Student: What is the target?

Tutor: FliW, a flagellar assembly factor from Leptospiraceae. The site spans several strands, their neighbouring loops and some helical surface.

Student: Here is the target sequence: MSVTIHTKPFGTIQVDSKQILKFPQGLLGFEEFDEYALIEESAESPFKWLQSTKESGLAFIVIQPELFMNQYKPAISDEELHDIGLTSWKDGIIFLIVTIPHDNPKGMTANLQGPIILNGKEGKGKQCISRDENHSIRKNIIESMEEMSSEKV

And the starting minibinder, of 85 residues: MKYVYIYVVFKFGGSGSEYERELIYAILYMLFLLDGEEKEKAKKLLKQAKEILEKLEKEETDDEDEKEFIEFAKNVISIIEEELQ

Here is the predicted structure of the unmutated complex.
Amino acid sequence: MSVTIHTKPFGTIQVDSKQILKFPQGLLGFEEFDEYALIEESAESPFKWLQSTKESGLAFIVIQPELFMNQYKPAISDEELHDIGLTSWKDGIIFLIVTIPHDNPKGMTANLQGPIILNGKEGKGKQCISRDENHSIRKNIIESMEEMSSEKV
Amino acid sequence: MKYVYIYVVFKFGGSGSEYERELIYAILYMLFLLDGEEKEKAKKLLKQAKEILEKLEKEETDDEDEKEFIEFAKNVISIIEEELQ
């Protein structure tokens, strides 16, 4: 079924109700906003928008880790995921928030330390904190893609 | 803190919000395509991005975040254009 949402970057649009995701604890730094629409502008692009349905001017750019790096295994406990109906992150969908530096656009990064884990079946999500010390909040996406290509020996 | 959220979270408040969104998408996708060596697709997006930037500039926003984004977009488009030469 379609749901009408009001957004500044997309205007007033209708989205499928399955695109609406509940975040019981919100996102880090934005805990008061507990509902987002996952919007895809193109099936060919790796980037998606995570648009707040409660604050029309608030949105994030997200990317799935497999689109720019070989393996991403967040160091999070299964117990953390029970409130969104998952028993393991392996059963969920992972999105990483993208940051664009002002003075170096090729320096766009993904936050490996703060993955968003989605339960696609229940339409619930949570931002977790990975305990892996190698998971940077600013993992360079372009460099990671180059590393992935060079590993094709 | 606010600077981190400008580049991590997009706060759309100005009259050019739809153009700003389209331009952000085009820029990110072009950078992704350039690394994947899909240059012809990136050239098509570059043309579209330049048209969107012109429209956004005509909005003459007084939103400081939009002004900062316009300067960022000009810089990125110039870099991408040089790499596609």

Tutor: Every structure and every effect on binding here is computed rather than measured. Swaps are always in the binder, and each mutant is built on the running best and compared with it.

Student: True or false: p.Tyr25Arg with p.Gly36Ala would cost the binder some of its binding.

Tutor: True, much of it is predicted to be lost. Tyr25, in the first helix, lies against target Glu41 and Ser45, while Gly36 has no lasting contact. The mutant cannot be placed reliably, so neither swap can be singled out.

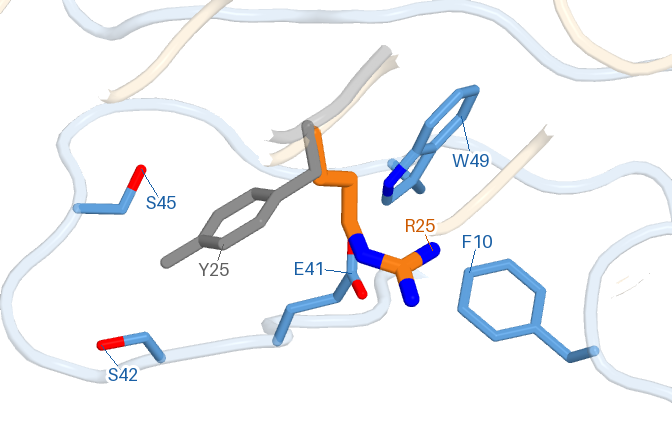
The p.Tyr25Arg swap, overlaid on the earlier pose near target Glu41, Ser45 and Trp49, with the old side chain gray, the new one orange and target residues blue. Here and below, any dashes link polar atoms that lie close in one sampled model; some don't hold up in repeat predictions, and the text doesn't count them.

Student: Would p.Glu18Lys strengthen the binder's grip?

Tutor: No, predicted binding stays roughly where it was. Both side chains only graze target Lys8, Pro9 and Phe10, which may be why reversing the charge matters little.

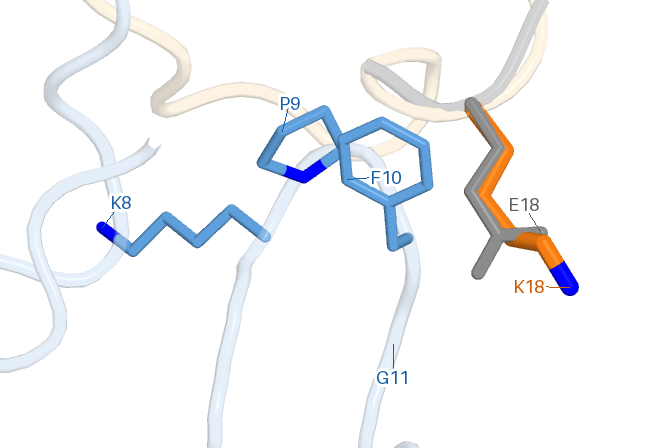
The p.Glu18Lys swap beside target Lys8, Pro9, Phe10 and Gly11.

Student: Is p.Ile6Val with p.Leu31Phe harmful or helpful?

Tutor: Neither, the predictions suggest. Val6, in a loop, just brushes target His102. Phe31 keeps leucine's contact with target Pro105 and adds Lys106 and Met108, without evident benefit.

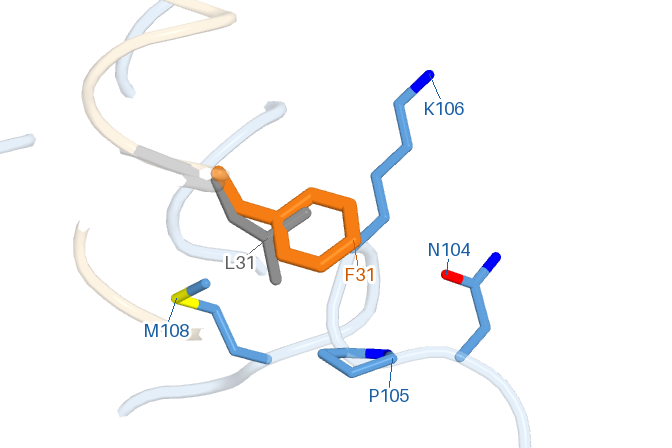
The p.Leu31Phe swap beside target Pro105, Lys106 and Met108.

Student: Does p.Ser17Asn with p.Glu18Asp disrupt association?

Tutor: Yes, modelled association is disrupted. Ser17 rests against target Lys8, with Glu18 skimming the same loop. Asparagine may crowd this spot, but the mutant has no trustworthy pose to confirm that.

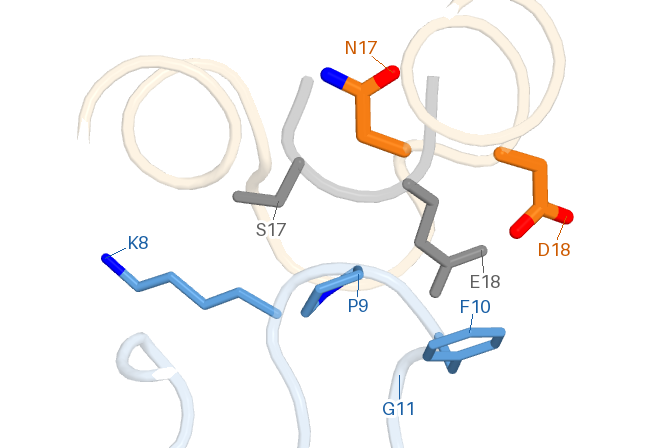
The p.Ser17Asn and p.Glu18Asp swaps near target Lys8, Pro9 and Phe10.

Student: True or false: p.Leu28Val with p.Phe32Trp would boost affinity.

Tutor: True, predicted affinity goes up, and this becomes the running best. Val28 retains leucine's contacts with target Phe47, Ile61 and Ile100. Trp32 keeps target Pro46, Phe47 and Met145 and also reaches Ile63, Leu67, Phe68 and Ile141. The larger ring plausibly fills a hydrophobic pocket better, though the swaps are not tested apart.

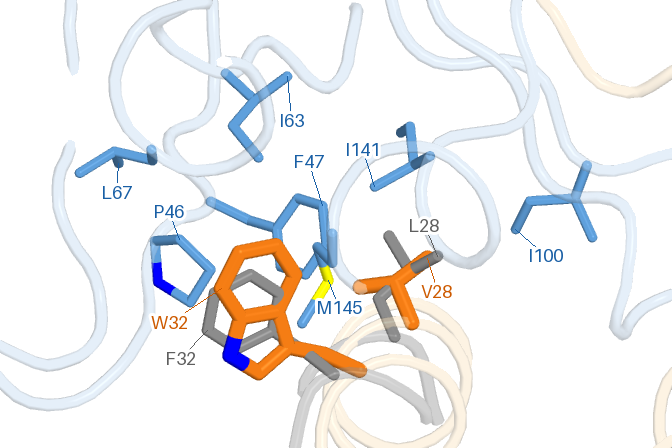
The p.Leu28Val and p.Phe32Trp swaps among target Phe47, Ile63, Leu67, Ile100 and Met145.

Student: True or false: p.Glu18Asp with p.Arg21Lys would cost some binding.

Tutor: True, the predicted loss is large, and no dependable pose remains. In the running best, Arg21 forms a salt bridge with target Glu41, hydrogen-bonds to the Pro9 backbone and lies against Phe10 and Trp49. Lysine keeps the charge but lacks arginine's broad, flat tip. Asp18 could also contribute, having appeared in the previous mutant that lost its pose.

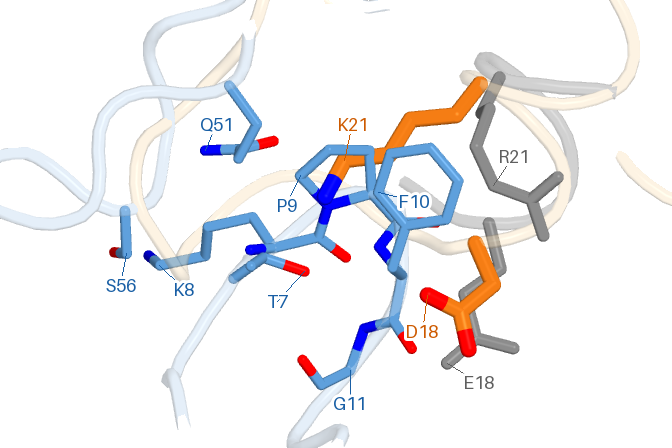
The p.Glu18Asp and p.Arg21Lys swaps, overlaid on the earlier pose near target Lys8, Pro9 and Phe10.

Student: Would p.Val4Asp with p.Tyr25Phe strengthen the grip?

Tutor: Yes, it strengthens predicted binding, and both carry forward. Phe25 gives up tyrosine's hydrogen bond to target Ser45 but stays against it and Glu41, adding Phe47 and Trp49. Aromatic packing may outweigh the hydroxyl here. However, Asp4, in the first strand, shifts from grazing target His102 to grazing Thr99 and Arg138, and may share the credit.

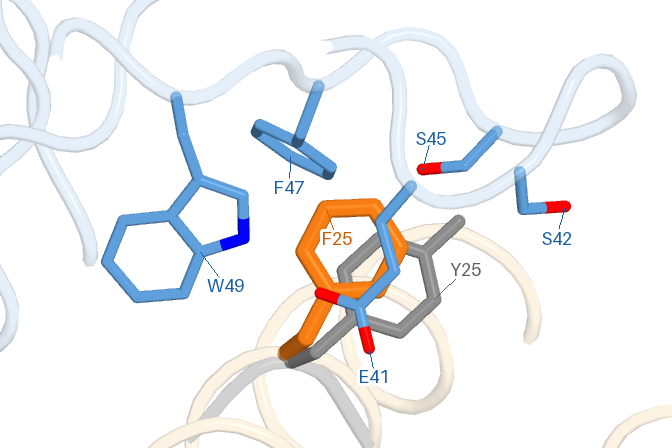
The p.Tyr25Phe swap beside target Glu41, Ser45, Phe47 and Trp49.

Student: Is p.Ser17Ala harmful or helpful?

Tutor: Helpful, by the predictions, so Ala17 joins the running best. It still touches target Lys8, while binder Val8 gains a backbone hydrogen bond to target Ala59 and binder Phe10 meets target Pro9. Alanine favors helices and may steady the start of this one.

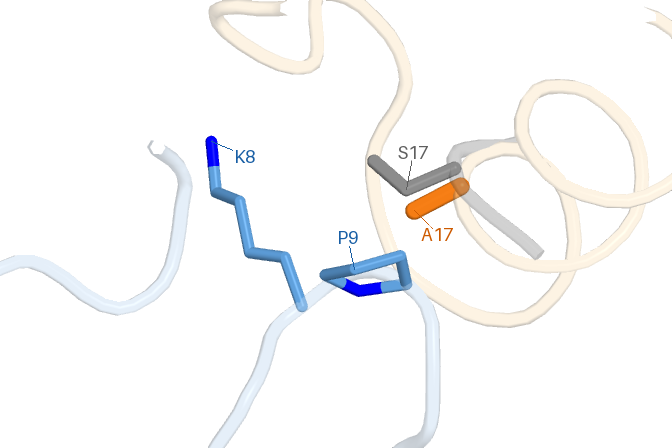
The p.Ser17Ala swap beside target Lys8 and Pro9.

Student: Does p.Tyr7Ile with p.Tyr29Phe disrupt association?

Tutor: Yes, computed association weakens. Tyr7, in a loop, covers target Phe30, Leu58 and Phe60, whereas isoleucine reaches only Phe60. Phe29 stays against target Glu44, Ser45 and Pro46, but without a hydroxyl it loses the hydrogen bond to the Glu44 backbone. Either loss could matter.

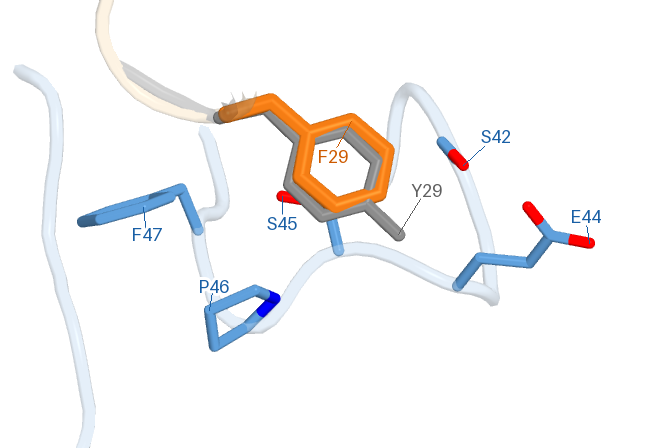
The p.Tyr29Phe swap beside target Glu44, Ser45 and Pro46.

Student: True or false: p.Phe10Met with p.Arg21Lys would boost affinity.

Tutor: False; predicted affinity falls sharply. Binder Phe10, in the second strand, touches target Lys8, Pro9 and Trp49, but methionine turns toward Glu55 and Leu58. Lys21 preserves the salt bridge to target Glu41 yet loses the hydrogen bond to Pro9. Keeping the charge seems insufficient, although the missing ring may matter as much.

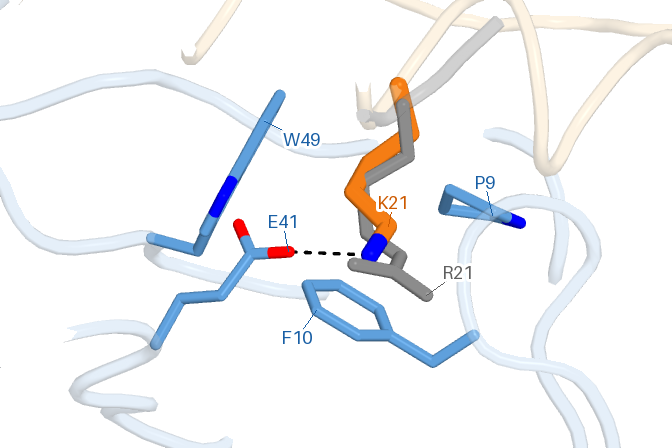
The p.Arg21Lys swap among target Pro9, Phe10, Glu41 and Trp49.

Student: True or false: p.Asp35Val would cost some binding.

Tutor: True, predicted binding drops. Valine removes a like-charge approach to target Glu146, keeps Ile142 and adds Met145, so the local contacts don't explain it. Farther away, binder Val8 loses its backbone bond to target Ala59.

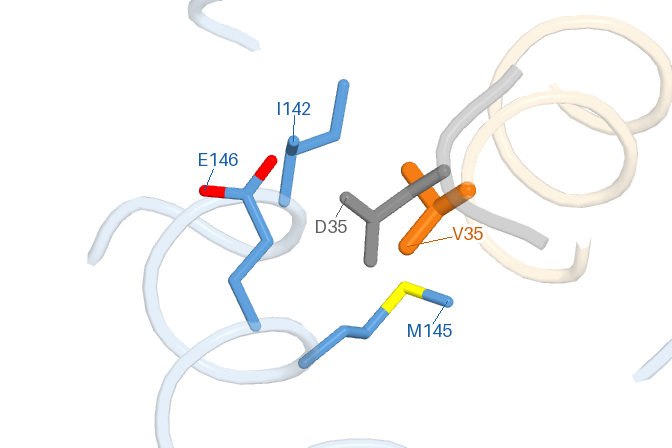
The p.Asp35Val swap beside target Ile142, Met145 and Glu146.

Student: Would p.Val8Gly strengthen the grip?

Tutor: Yes, the modelled grip tightens, giving a new running best. Val8 touches target Trp49 and bonds to the Ala59 backbone; glycine merely skims Ala59, Phe60 and Ile97 through Thr99. Meanwhile, binder Val9 gains target Phe30 and Phe60, and binder Tyr3 hydrogen-bonds to the target Ile100 backbone. Glycine's flexibility perhaps lets the strands settle differently.

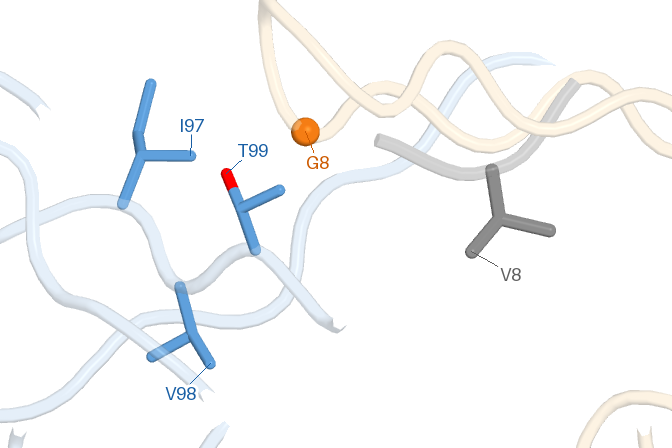
The p.Val8Gly swap near target Ile97, Val98 and Thr99, with the old binder overlaid on the new pose.

Student: Is p.Leu31Phe, on its own, harmful or helpful?

Tutor: Neither, as far as predictions go. The ring keeps target Pro105 and Lys106 but loses Met108, which binder Val28 picks up. Either hydrophobic side chain seems adequate, and Leu31 stays.

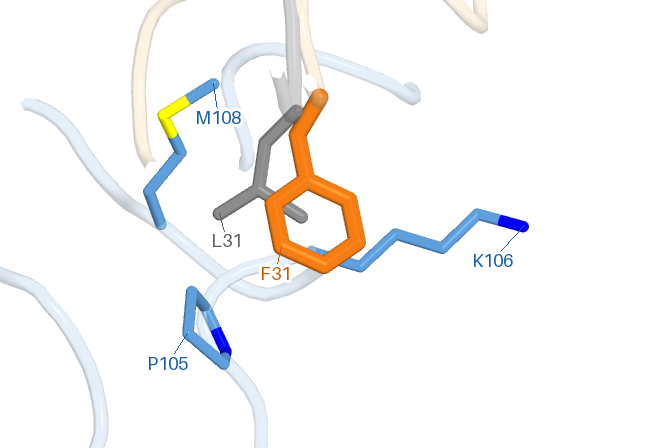
The p.Leu31Phe swap next to target Pro105, Lys106 and Met108.

Student: Does p.Tyr3His with p.Ile6Val disrupt association?

Tutor: No, predicted association is promoted, and both enter the running best. His3 keeps the hydrogen bond to the target Ile100 backbone and now nestles against Thr99 and Ile100. Val6 only brushes target Thr99, Ile137 and Arg138. The smaller ring may fit more closely, but its effect isn't isolated.

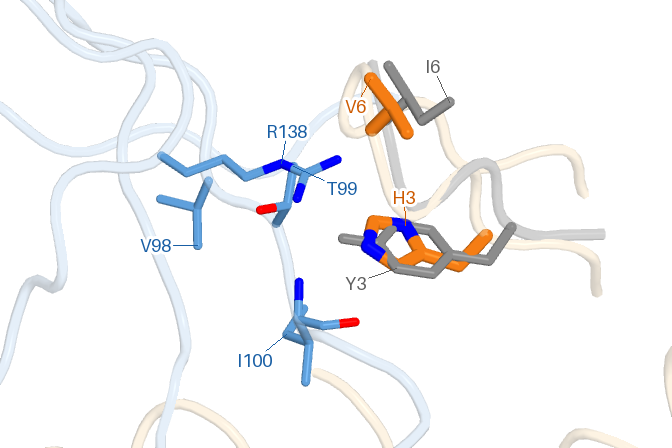
The p.Tyr3His and p.Ile6Val swaps near target Thr99, Ile100 and Arg138.

Student: True or false: p.Arg21Tyr would boost affinity.

Tutor: False; computed affinity plunges. Tyrosine still touches target Pro9 and Trp49 and finds a hydrogen bond to the Gly57 backbone, but loses the Glu41 salt bridge and the bond to Pro9. This lone swap suggests that arginine's combination of charge and hydrogen bonding is hard to replace.

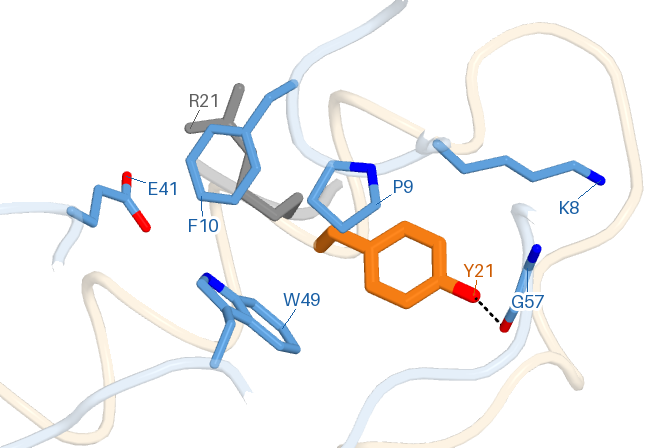
The p.Arg21Tyr swap among target Pro9, Glu41, Trp49 and Gly57.

Student: True or false: p.Phe12Tyr with p.Glu83Pro would cost some binding.

Tutor: True, a great deal is predicted to go. Phe12, in a loop, sits against target Pro9 and Trp49 and shares a backbone hydrogen bond with Gly57; tyrosine only grazes Lys8. Pro83 loses the salt bridge to target Lys106 and may distort the end of the third helix. Both are plausible causes.

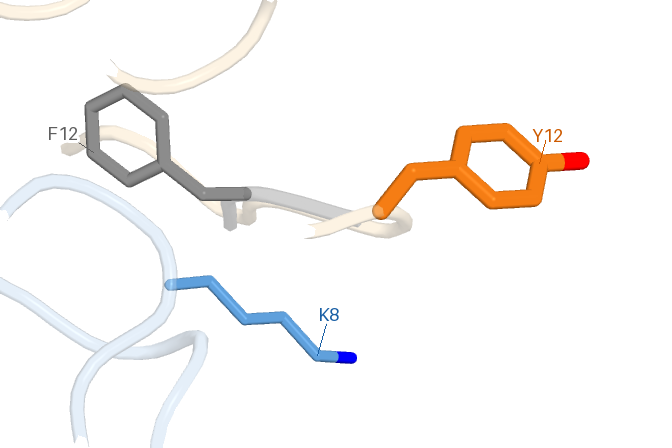
The p.Phe12Tyr swap near target Lys8, with the old binder overlaid on the new pose.

Student: Would p.Ile24Asn with p.Phe72Leu strengthen the grip?

Tutor: No, the predicted grip is far weaker. Asn24 still meets target Trp49, but puts a polar amide where a hydrocarbon was. Phe72, in the third helix, spans target Ile100, His102 and Pro105, while leucine keeps only His102. Both probably erode hydrophobic packing.

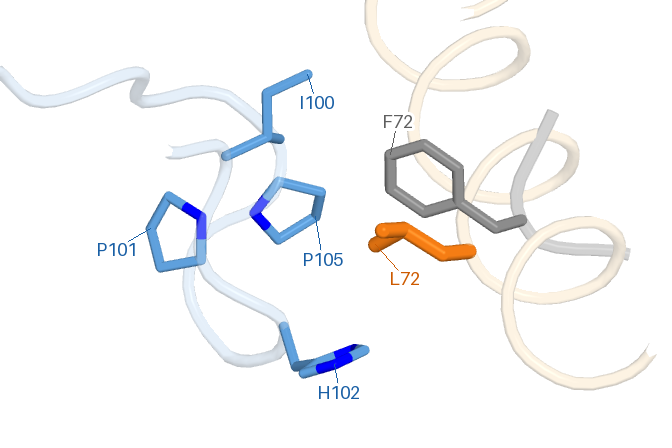
The p.Phe72Leu swap beside target Ile100, His102 and Pro105.

Student: Is p.Val28Trp with p.Leu31Asn harmful or helpful?

Tutor: Very harmful, the predictions say, and the binder adopts a different pose. Trp28 leaves target Phe47, Ile61 and Ile100 for target Leu28, Glu31 and Ile129. Asn31 has no lasting contact, where leucine had target Pro105, Lys106 and Met108. Excess bulk, added polarity or both may spoil the original fit.

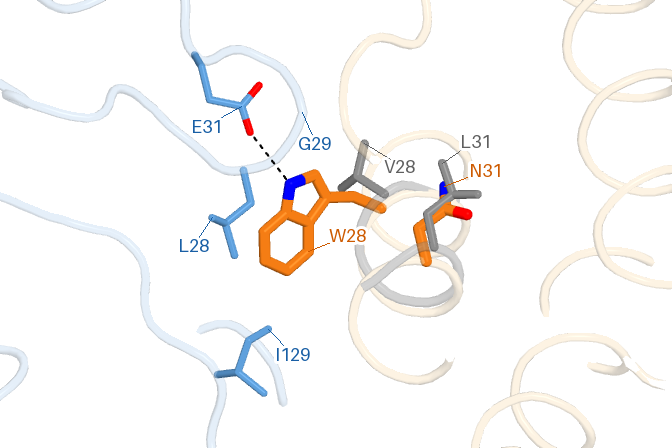
The p.Val28Trp and p.Leu31Asn swaps with target Leu28, Glu31 and Ile129, the old binder overlaid on the new pose.

Student: Does p.Ile24Tyr with p.Tyr29Glu disrupt association?

Tutor: Yes, modelled association is badly disrupted. Tyr24 leaves target Trp49 for Ile61 and Ile100, bonding to the latter's backbone. Glu29 hydrogen-bonds to target Ser45 but loses tyrosine's packing and its bond to the Glu44 backbone. It also brings negative charge toward an acidic loop, which may add to the damage.

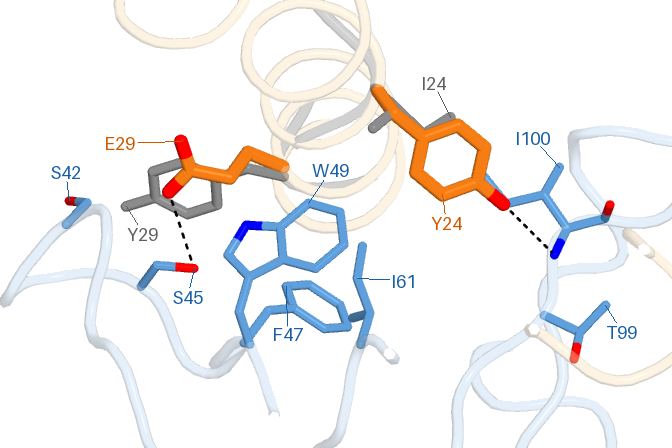
The p.Ile24Tyr and p.Tyr29Glu swaps among target Ser45, Trp49, Ile61 and Ile100.

Student: Which design is best overall?

Tutor: The one combining p.Tyr3His, p.Val4Asp, p.Ile6Val, p.Val8Gly, p.Ser17Ala, p.Tyr25Phe, p.Leu28Val and p.Phe32Trp. It is predicted to bind far better than the start, with a confidently modelled interface.

Its sequence is: MKHDYVYGVFKFGGSGAEYERELIFAIVYMLWLLDGEEKEKAKKLLKQAKEILEKLEKEETDDEDEKEFIEFAKNVISIIEEELQ

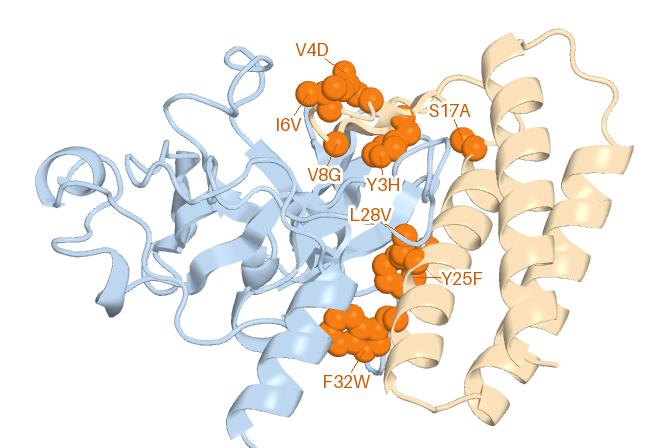
The whole final complex, with the target pale blue, the binder pale orange and side chains that differ from the start as orange spheres.

Student: So what does this target want from a binder?

Tutor: The predictions favor a largely hydrophobic first helix: Trp32 in the pocket around target Phe47, Leu67 and Met145, Phe25 and Ile24 against target Trp49, compact Val28, and leucine or phenylalanine at 31. Binder Phe10, Phe12 and Phe72 extend that surface, with small Ala17 and flexible Gly8 alongside.

They also favor specific polar links: Arg21 to target Glu41 and Pro9, Tyr29 and His3 to the backbones of target Glu44 and Ile100, and Glu83 to target Lys106. Arg21 has the most direct support, since the others are tested only in pairs.

They argue against replacing Arg21 or putting valine at 35 and, less certainly, against aspartate at 18, asparagine at 24 or 31, and bulky rings at 24 or 28.